# Designing a minibinder against ribonuclease P subunit p20

The target was human ribonuclease P protein subunit p20.

Target sequence: MAENREPRGAVEAELDPVEYTLRKRLPSRLPRRPNDIYVNMKTDFKAQLARCQKLLDGGARGQNACSEIYIHGLGLAINRAINIALQLQAGSFGSLQVAANTSTVELVDELEPETDTREPLTRIRNNSAIHIRVFRVTPK

Starting binder: QFPPSITFTNVDPDVLKYIFKSFRKFLKKRKKGDDDDDDDDDDELTSSFTLRLSSPDKFTFVIQ

Predicted complex (target, then binder):
Amino acid sequence: MAENREPRGAVEAELDPVEYTLRKRLPSRLPRRPNDIYVNMKTDFKAQLARCQKLLDGGARGQNACSEIYIHGLGLAINRAINIALQLQAGSFGSLQVAANTSTVELVDELEPETDTREPLTRIRNNSAIHIRVFRVTPK
Amino acid sequence: QFPPSITFTNVDPDVLKYIFKSFRKFLKKRKKGDDDDDDDDDDELTSSFTLRLSSPDKFTFVIQ
Repeated sequence: MAENREPRGAVEAELDPVEYTLRKRLPSRLPRRPNDIYVNMKTDFKAQLARCQKLLDGGARGQNACSEIYIHGLGLAINRAINIALQLQAGSFGSLQVAANTSTVELVDELEPETDTREPLTRIRNNSAIHIRVFRVTPK
Repeated sequence: QFPPSITFTNVDPDVLKYIFKSFRKFLKKRKKGDDDDDDDDDDELTSSFTLRLSSPDKFTFVIQ
């Protein structure tokens, strides 16, 4: 992994909101995989649920069905991630298992100045995250 | 039988409370989908789930 380059802005809660605009950056940690679903609170719940279901079911004949997906939730989205996983499992009649773990994720916020300075400030926040593996099992 | 369940490993204490809240909300919604309860919860802790320990750091919530 590339070394940490975030400058310690040292600016905490004293930012003047008129002088800075918060701009979130994508976490630099995780590559995007087709079976990774990152839950957020902006997208419609049923749409995210349907996307997860579609990945597990695949196409018309199960073509390209994923045998497992990973649902990731950060902060407030943890509740939603758990509920998506539960609904997938409840509708699966025992064919899906769910395993979850948690981690602390560093969020890197970039604060862009409104002026010409172009001196962005980087703020690092820790937040809790859940990672939920939903995978197909065959009862033997 | 294989009732619905989620297995948790490496659980951060901060997330544990979200997990309990999520299960309680899920069970209440299945019951009626009604409004909120009063504030005398916790004493009655979702009577329809079972907690199983698989190892010192591995828990499974089983939904009945």

All structures and changes in binding described here were computed from modelled interfaces, not measured.

## The binder helix and the target's helical face

Trial 1 combined Val15→Met, Tyr18→Arg and Arg52→Gln in the binder and left predicted binding about the same. In the helix, Met15 kept valine's packing against target Ile78 and Thr102 and also reached target Ser128. Arg18 traded packing on target Ile78 for a hydrogen bond to the backbone of target Gly75, while position 52 made no lasting contact. The binder's first strand gained some contacts but lost backbone hydrogen bonds. None of the changes was kept.

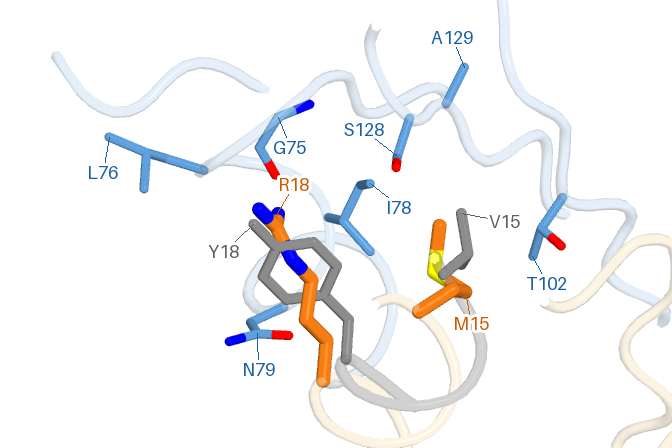
Val15→Met and Tyr18→Arg, with old side chains gray, new ones orange, and target residues including Gly75, Ile78 and Thr102 blue. Throughout, dashed lines are the polar contacts of just the one model drawn; the discussion ignores those that don't recur across predictions.

In trial 2, Val15→Met alone was predicted to improve binding, and this design became the parent sequence, the basis for further changes. Methionine touched target Ile78 and Thr102 as valine had, but its longer, flexible side chain probably filled the space better. Binder Phe8 also gained packing against target Ile82, although some hydrogen bonds to target Thr102 disappeared. The other changes in trial 1 had apparently offset this benefit.

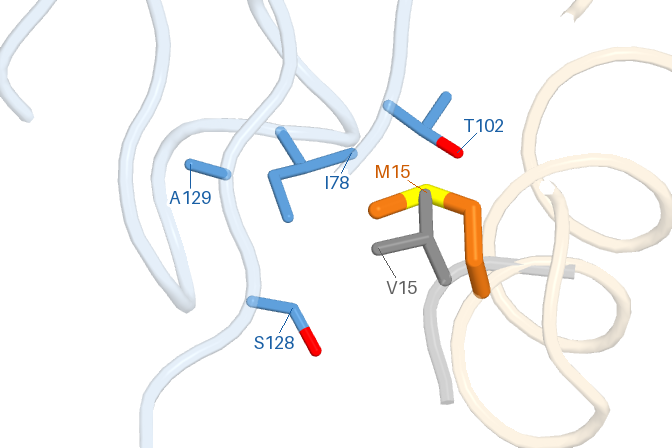
Val15→Met beside target Ile78, Thr102 and Ser128.

Trial 3 introduced Pro4→Ser, Ser22→Ile, Phe26→Leu and Ile63→Tyr, giving a poorer predicted binder that was discarded. Isoleucine could not reproduce the hydrogen bond from Ser22 to target Asn79. The smaller Leu26 held target Leu86 but lost Gln87, and Ser4 no longer reached target Ala90. Position 63 only grazed the target either way. Any of these losses could have contributed.

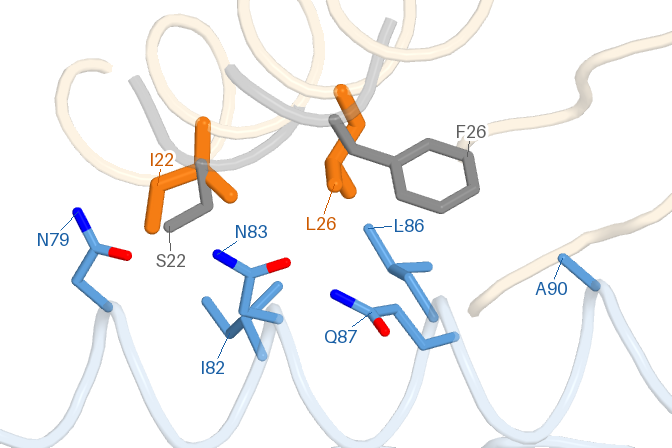
Ser22→Ile and Phe26→Leu with target Asn79, Ile82, Leu86 and Gln87.

Gln1→Asn, Tyr18→Arg, Lys25→Tyr and Asp40→Glu were together predicted to be advantageous in trial 4, and all entered the parent sequence. Arg18 again bonded to the backbone of target Gly75, and Tyr25 laid its broad side chain against target Asn83, which lysine had only brushed. Positions 1 and 40 had no persistent contacts, making the helix changes the likelier contributors, though neither was isolated.

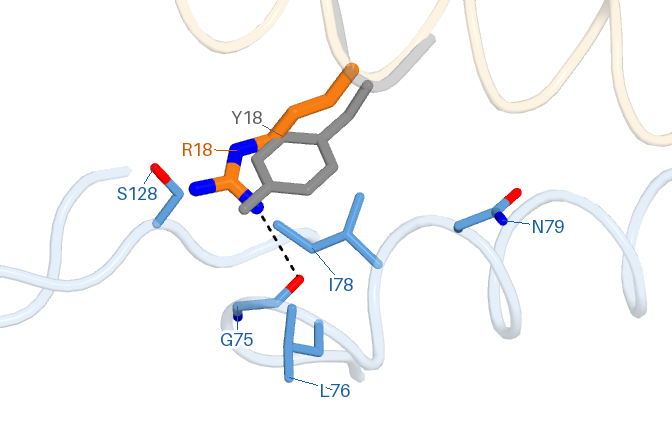
Tyr18→Arg near target Gly75, Ile78 and Asn79.

## The paired strands and the neighbouring helix

Trial 5, Thr7→Met with Ile19→Leu, was predicted to impair binding severely and was not kept. Thr7 had formed backbone hydrogen bonding with target Ala100, while Ile19 lay at the fringe of target Ile82. Losing a β-branched residue, which favors strand geometry, may have weakened the pairing, but the variant could not be placed reliably on the target, so its contacts were unknown.

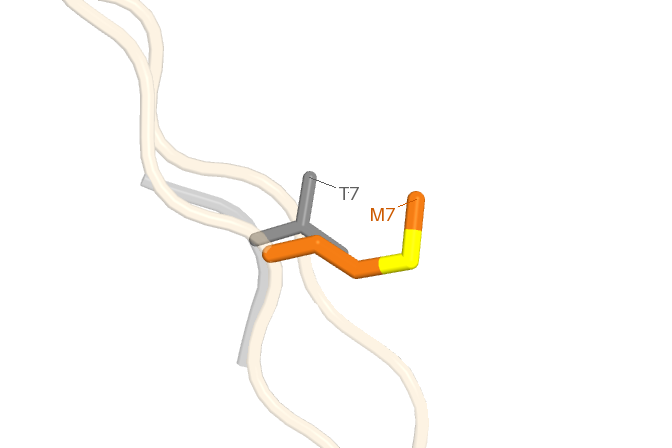
Thr7→Met, with no target residue near enough to be drawn.

Trial 6 made Pro4→His, Met15→His and Ile63→Ala, and predicted binding was far weaker. The parent sequence, which was retained, used Pro4 against target Ala90 and Met15 against target Ile78 and Thr102. No dependable complex emerged for the variant. A rigid, polar ring may have suited the methionine site poorly, and alanine may have loosened packing around the binder's third strand.

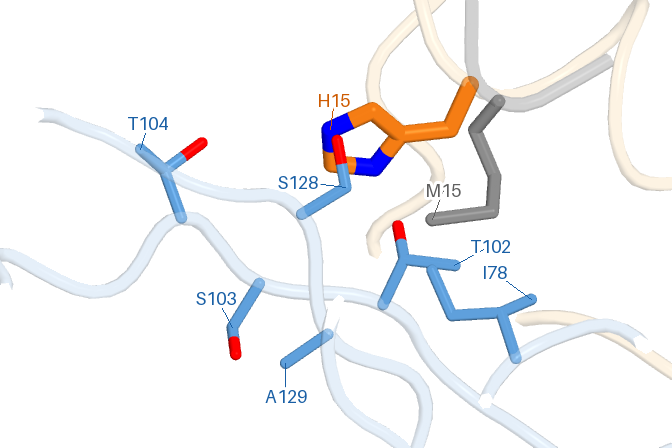
Met15→His among target Ile78, Thr102 and Ser128.

In trial 7, the reversions Met15→Val and Arg18→Tyr gave a poorer predicted binder and were dropped. Both restored residues touched target Ile78, but the bond to target Gly75 vanished, as did the packing of binder Phe8 against target Ile82 and Ile130. Regained backbone hydrogen bonds apparently did not compensate, consistent with trial 2.

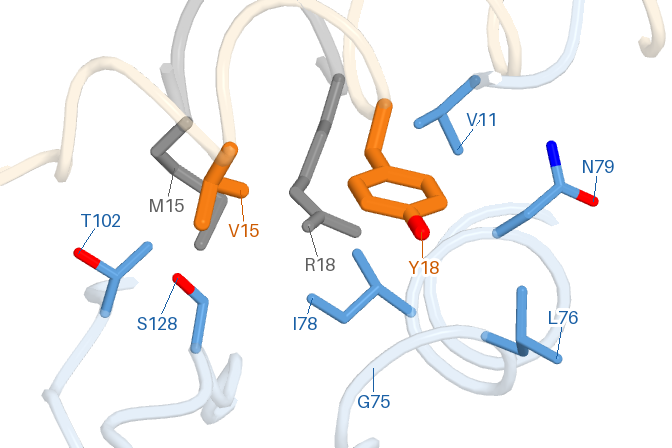
Met15→Val and Arg18→Tyr with target Gly75, Ile78 and Thr102.

Trial 8 brought Phe2→Pro, Phe23→Trp, Arg24→Ile and Leu27→Ile, a set predicted to be highly damaging and therefore rejected. Phe2 had rested on target Phe93 and Gly94, and Phe23 on target Leu86, whereas positions 24 and 27 had no regular target partner. Tryptophan may have been too bulky, but the variant's binding position was too uncertain to tell.

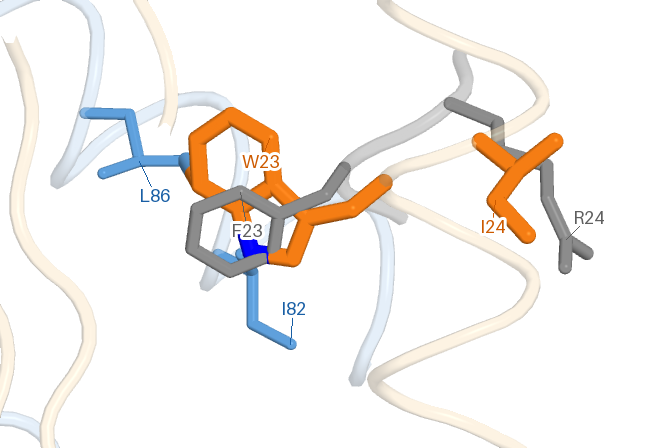
Phe23→Trp and Arg24→Ile, shown with target Ile82 and Leu86.

Trial 9 tested Phe2→Pro, Thr9→Ser, Asp12→Ser and Phe59→Leu, and produced a better predicted binder, the new parent sequence. Pro2 kept contact with target Gly94, while binder Asn1 took over the packing on target Phe93. Ser9 preserved backbone pairing with target Ala100 and Thr102, and hydrogen bonding to target Asn101 passed from position 9 to binder Asn10. Ser12 and Leu59 made no lasting contacts. No single change could be credited, but Pro2 now seemed unlikely to explain trial 8 alone.

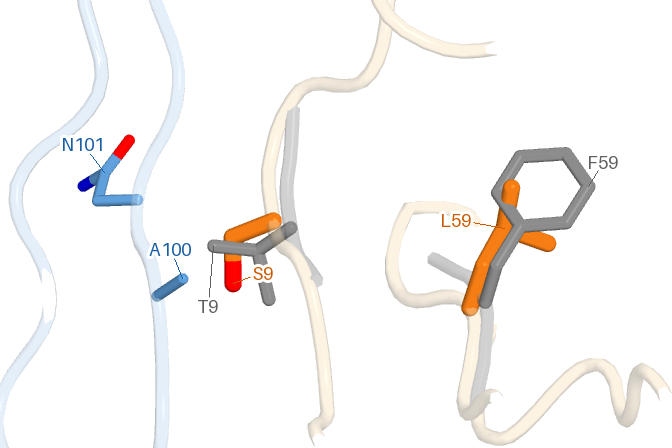
Thr9→Ser and Phe59→Leu, shown with target Ala100 and Asn101.

With Phe8→Leu and Arg18→His in trial 10, predicted binding became much weaker, and the parent sequence stood. Phe8 had bridged Ile82 in the target's helix and Ala100 and Ile130 in its sheet, while Arg18 had reached target Gly75 and Ser128. Shorter side chains plausibly failed to span these distances, although there was no trustworthy model of the new complex.

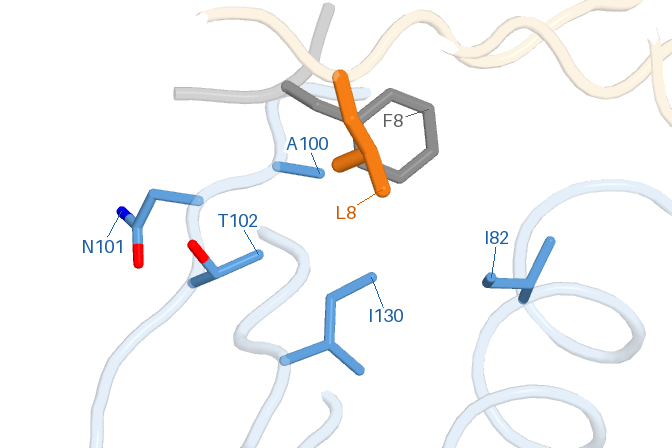
Phe8→Leu amid target Ile82, Ala100 and Ile130.

Trial 11 combined Ser5→His, Val11→Tyr, Phe23→Tyr and Phe26→Met, which were predicted to impair binding greatly and were set aside. Both phenylalanines had packed against target Leu86, Ser5 had a backbone hydrogen bond with target Gln89, and Val11 had skimmed target Thr102. Burying a hydroxyl at position 23 or adding bulk at 11 could have been costly, but the new arrangement remained unresolved.

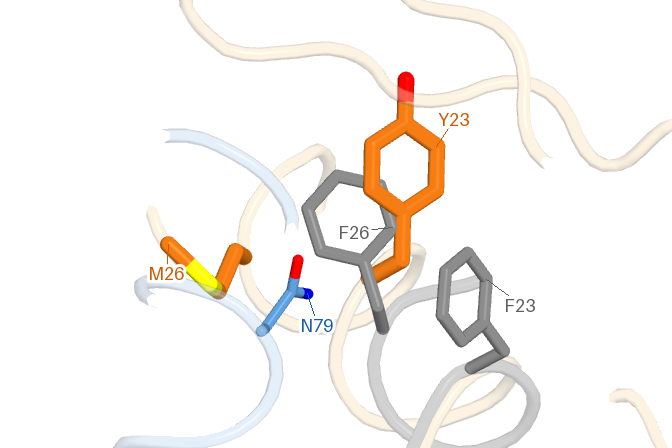
Phe23→Tyr and Phe26→Met with target Asn79, the old binder overlaid on the new pose.

## The interface edges and the supporting fold

In trial 12, Met15→Val, Arg18→Tyr and Leu59→Pro gave a far poorer predicted binder and were not adopted. Val15 lost target Ile78, and Tyr18 replaced the hydrogen bond to target Gly75 with packing on target Gly75, Leu76 and Ile78. The penalty exceeded that of the same reversions in trial 7. Although position 59 did not engage the target, proline lacks a backbone NH and may have disrupted the binder's third strand.

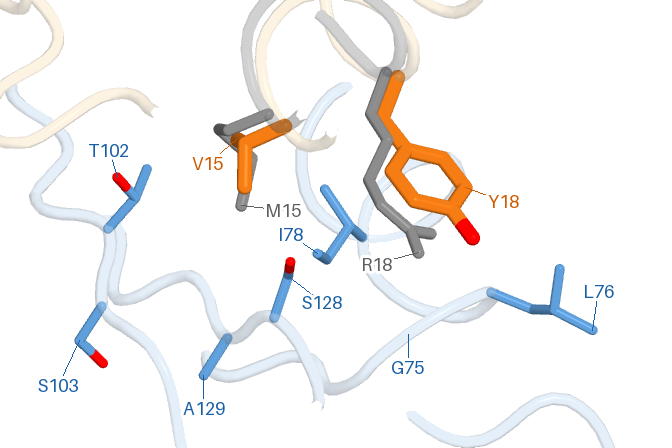
Met15→Val and Arg18→Tyr near target Gly75, Leu76, Ile78 and Thr102.

Phe20→Lys and Val62→Thr, in trial 13, were predicted to improve binding and joined the parent sequence. Neither position held a target contact before or after, and binder Arg18 lost its bond to target Gly75, so the contacts did not explain the gain. More polar side chains may have suited the binder's own fold.

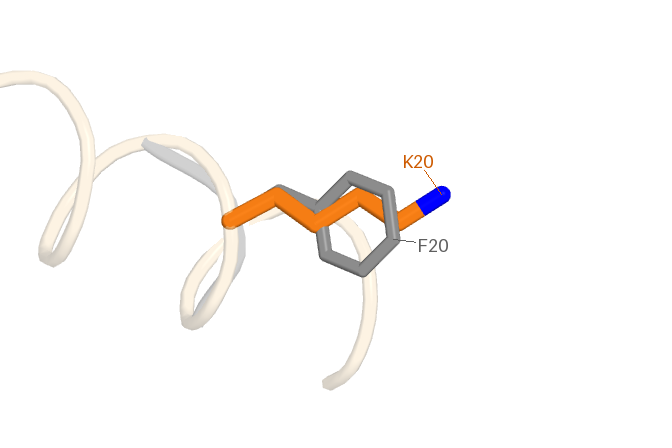
Phe20→Lys, with no target residue within drawing distance.

Trial 14 made Asn1→Gln, Ser9→Thr, Thr46→Glu and Leu51→Ile; predicted binding was far weaker, and none was retained. The binder shifted on the target. Position 9 lost its contacts, Thr7 lost its pairing with target Ala100, and Gln1 still touched target Phe93 but no longer bonded to its backbone. Ile51 now met target Ile82, while position 46 stayed uninvolved. Threonine at 9 had paired well earlier, so it was unlikely to be the sole cause.

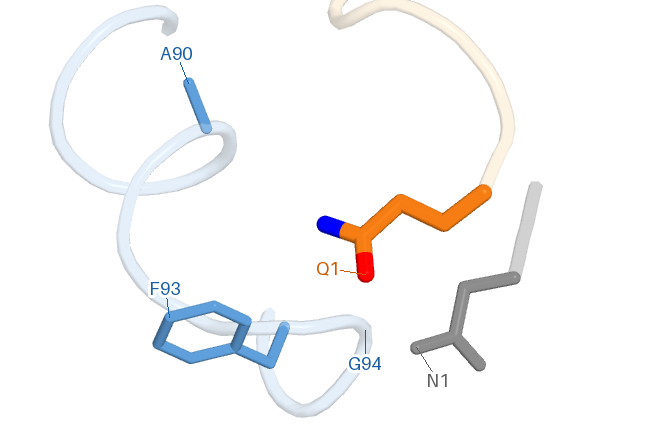
Asn1→Gln beside target Ala90, Phe93 and Gly94.

## The strand edge and the patch around target Leu86

Trial 15 introduced Thr7→Val, Phe26→Tyr and Lys29→Thr, giving slightly stronger predicted binding and a new parent sequence. Valine, β-branched like threonine but nonpolar, kept the pairing with target Ala100, extended it to target Val98 and packed against target Ala99. Tyr26 retained target Leu86 and Gln87 but lost Asn83, and position 29 remained without a partner. The fuller strand contact may have supplied the small gain.

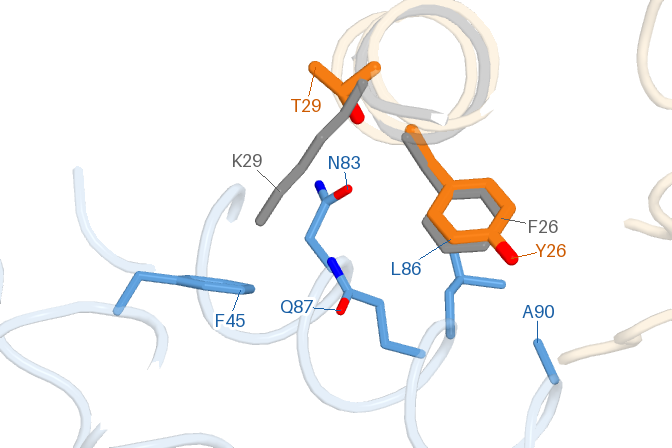
Phe26→Tyr and Lys29→Thr with target Asn83, Leu86 and Gln87.

In trial 16, Val7→Thr, Tyr26→Phe, Leu51→Ile and Asp57→Thr were predicted to be tolerated, with no clear difference, so the parent sequence stayed. Thr7 gave up target Val98 and Ala99, while binder Asn1 gained a hydrogen bond to the backbone of target Gly94. Phe26 covered the same residues as tyrosine, and positions 51 and 57 made no sustained contact. Any preference between these alternatives at 7 and 26 thus appeared mild.

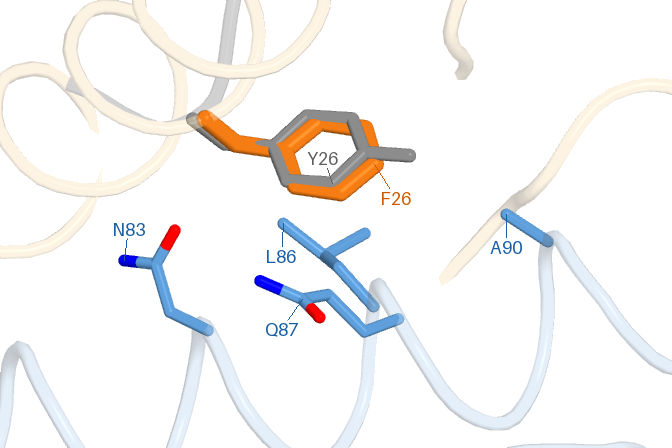
Tyr26→Phe beside target Leu86, Gln87 and Ala90.

## The whole interface

The best design came from trial 15 and was a far better predicted binder than the starting design.

Final sequence: NPPPSIVFSNVSPDMLKRIKKSFRYYLKTRKKGDDDDDDEDDDELTSSFTLRLSSPDKLTFTIQ

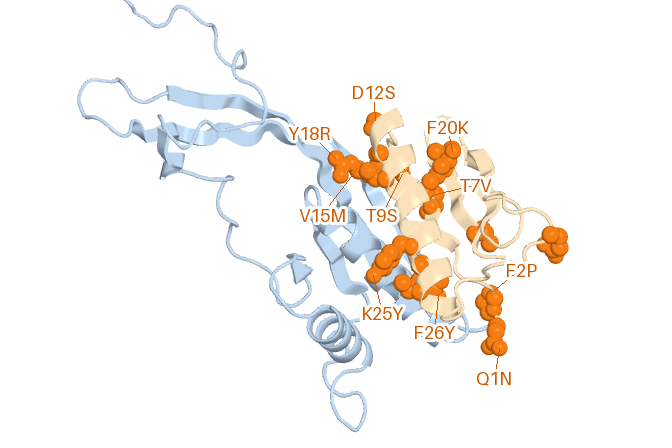
The final complex, with the target pale blue, the binder pale orange and side chains that differ from the start as orange spheres.

The predictions favored a binder strand paired with target Val98 to Thr102, carrying valine or threonine at 7, phenylalanine at 8 and a small hydroxyl-bearing residue at 9. Along the binder helix, they favored methionine at 15 against target Ile78 and Thr102, the only gain shown by a single change. Grouped changes gave more tentative support to Arg18 near target Gly75, Ser22 bonding to target Asn79, Tyr25 on target Asn83, and Phe23 with phenylalanine or tyrosine at 26 over target Leu86.

The predictions disfavored combinations that shrank Phe8, put methionine at 7 or histidine at 15, enlarged Phe23, removed the ring at 26 or placed proline in the supporting third strand.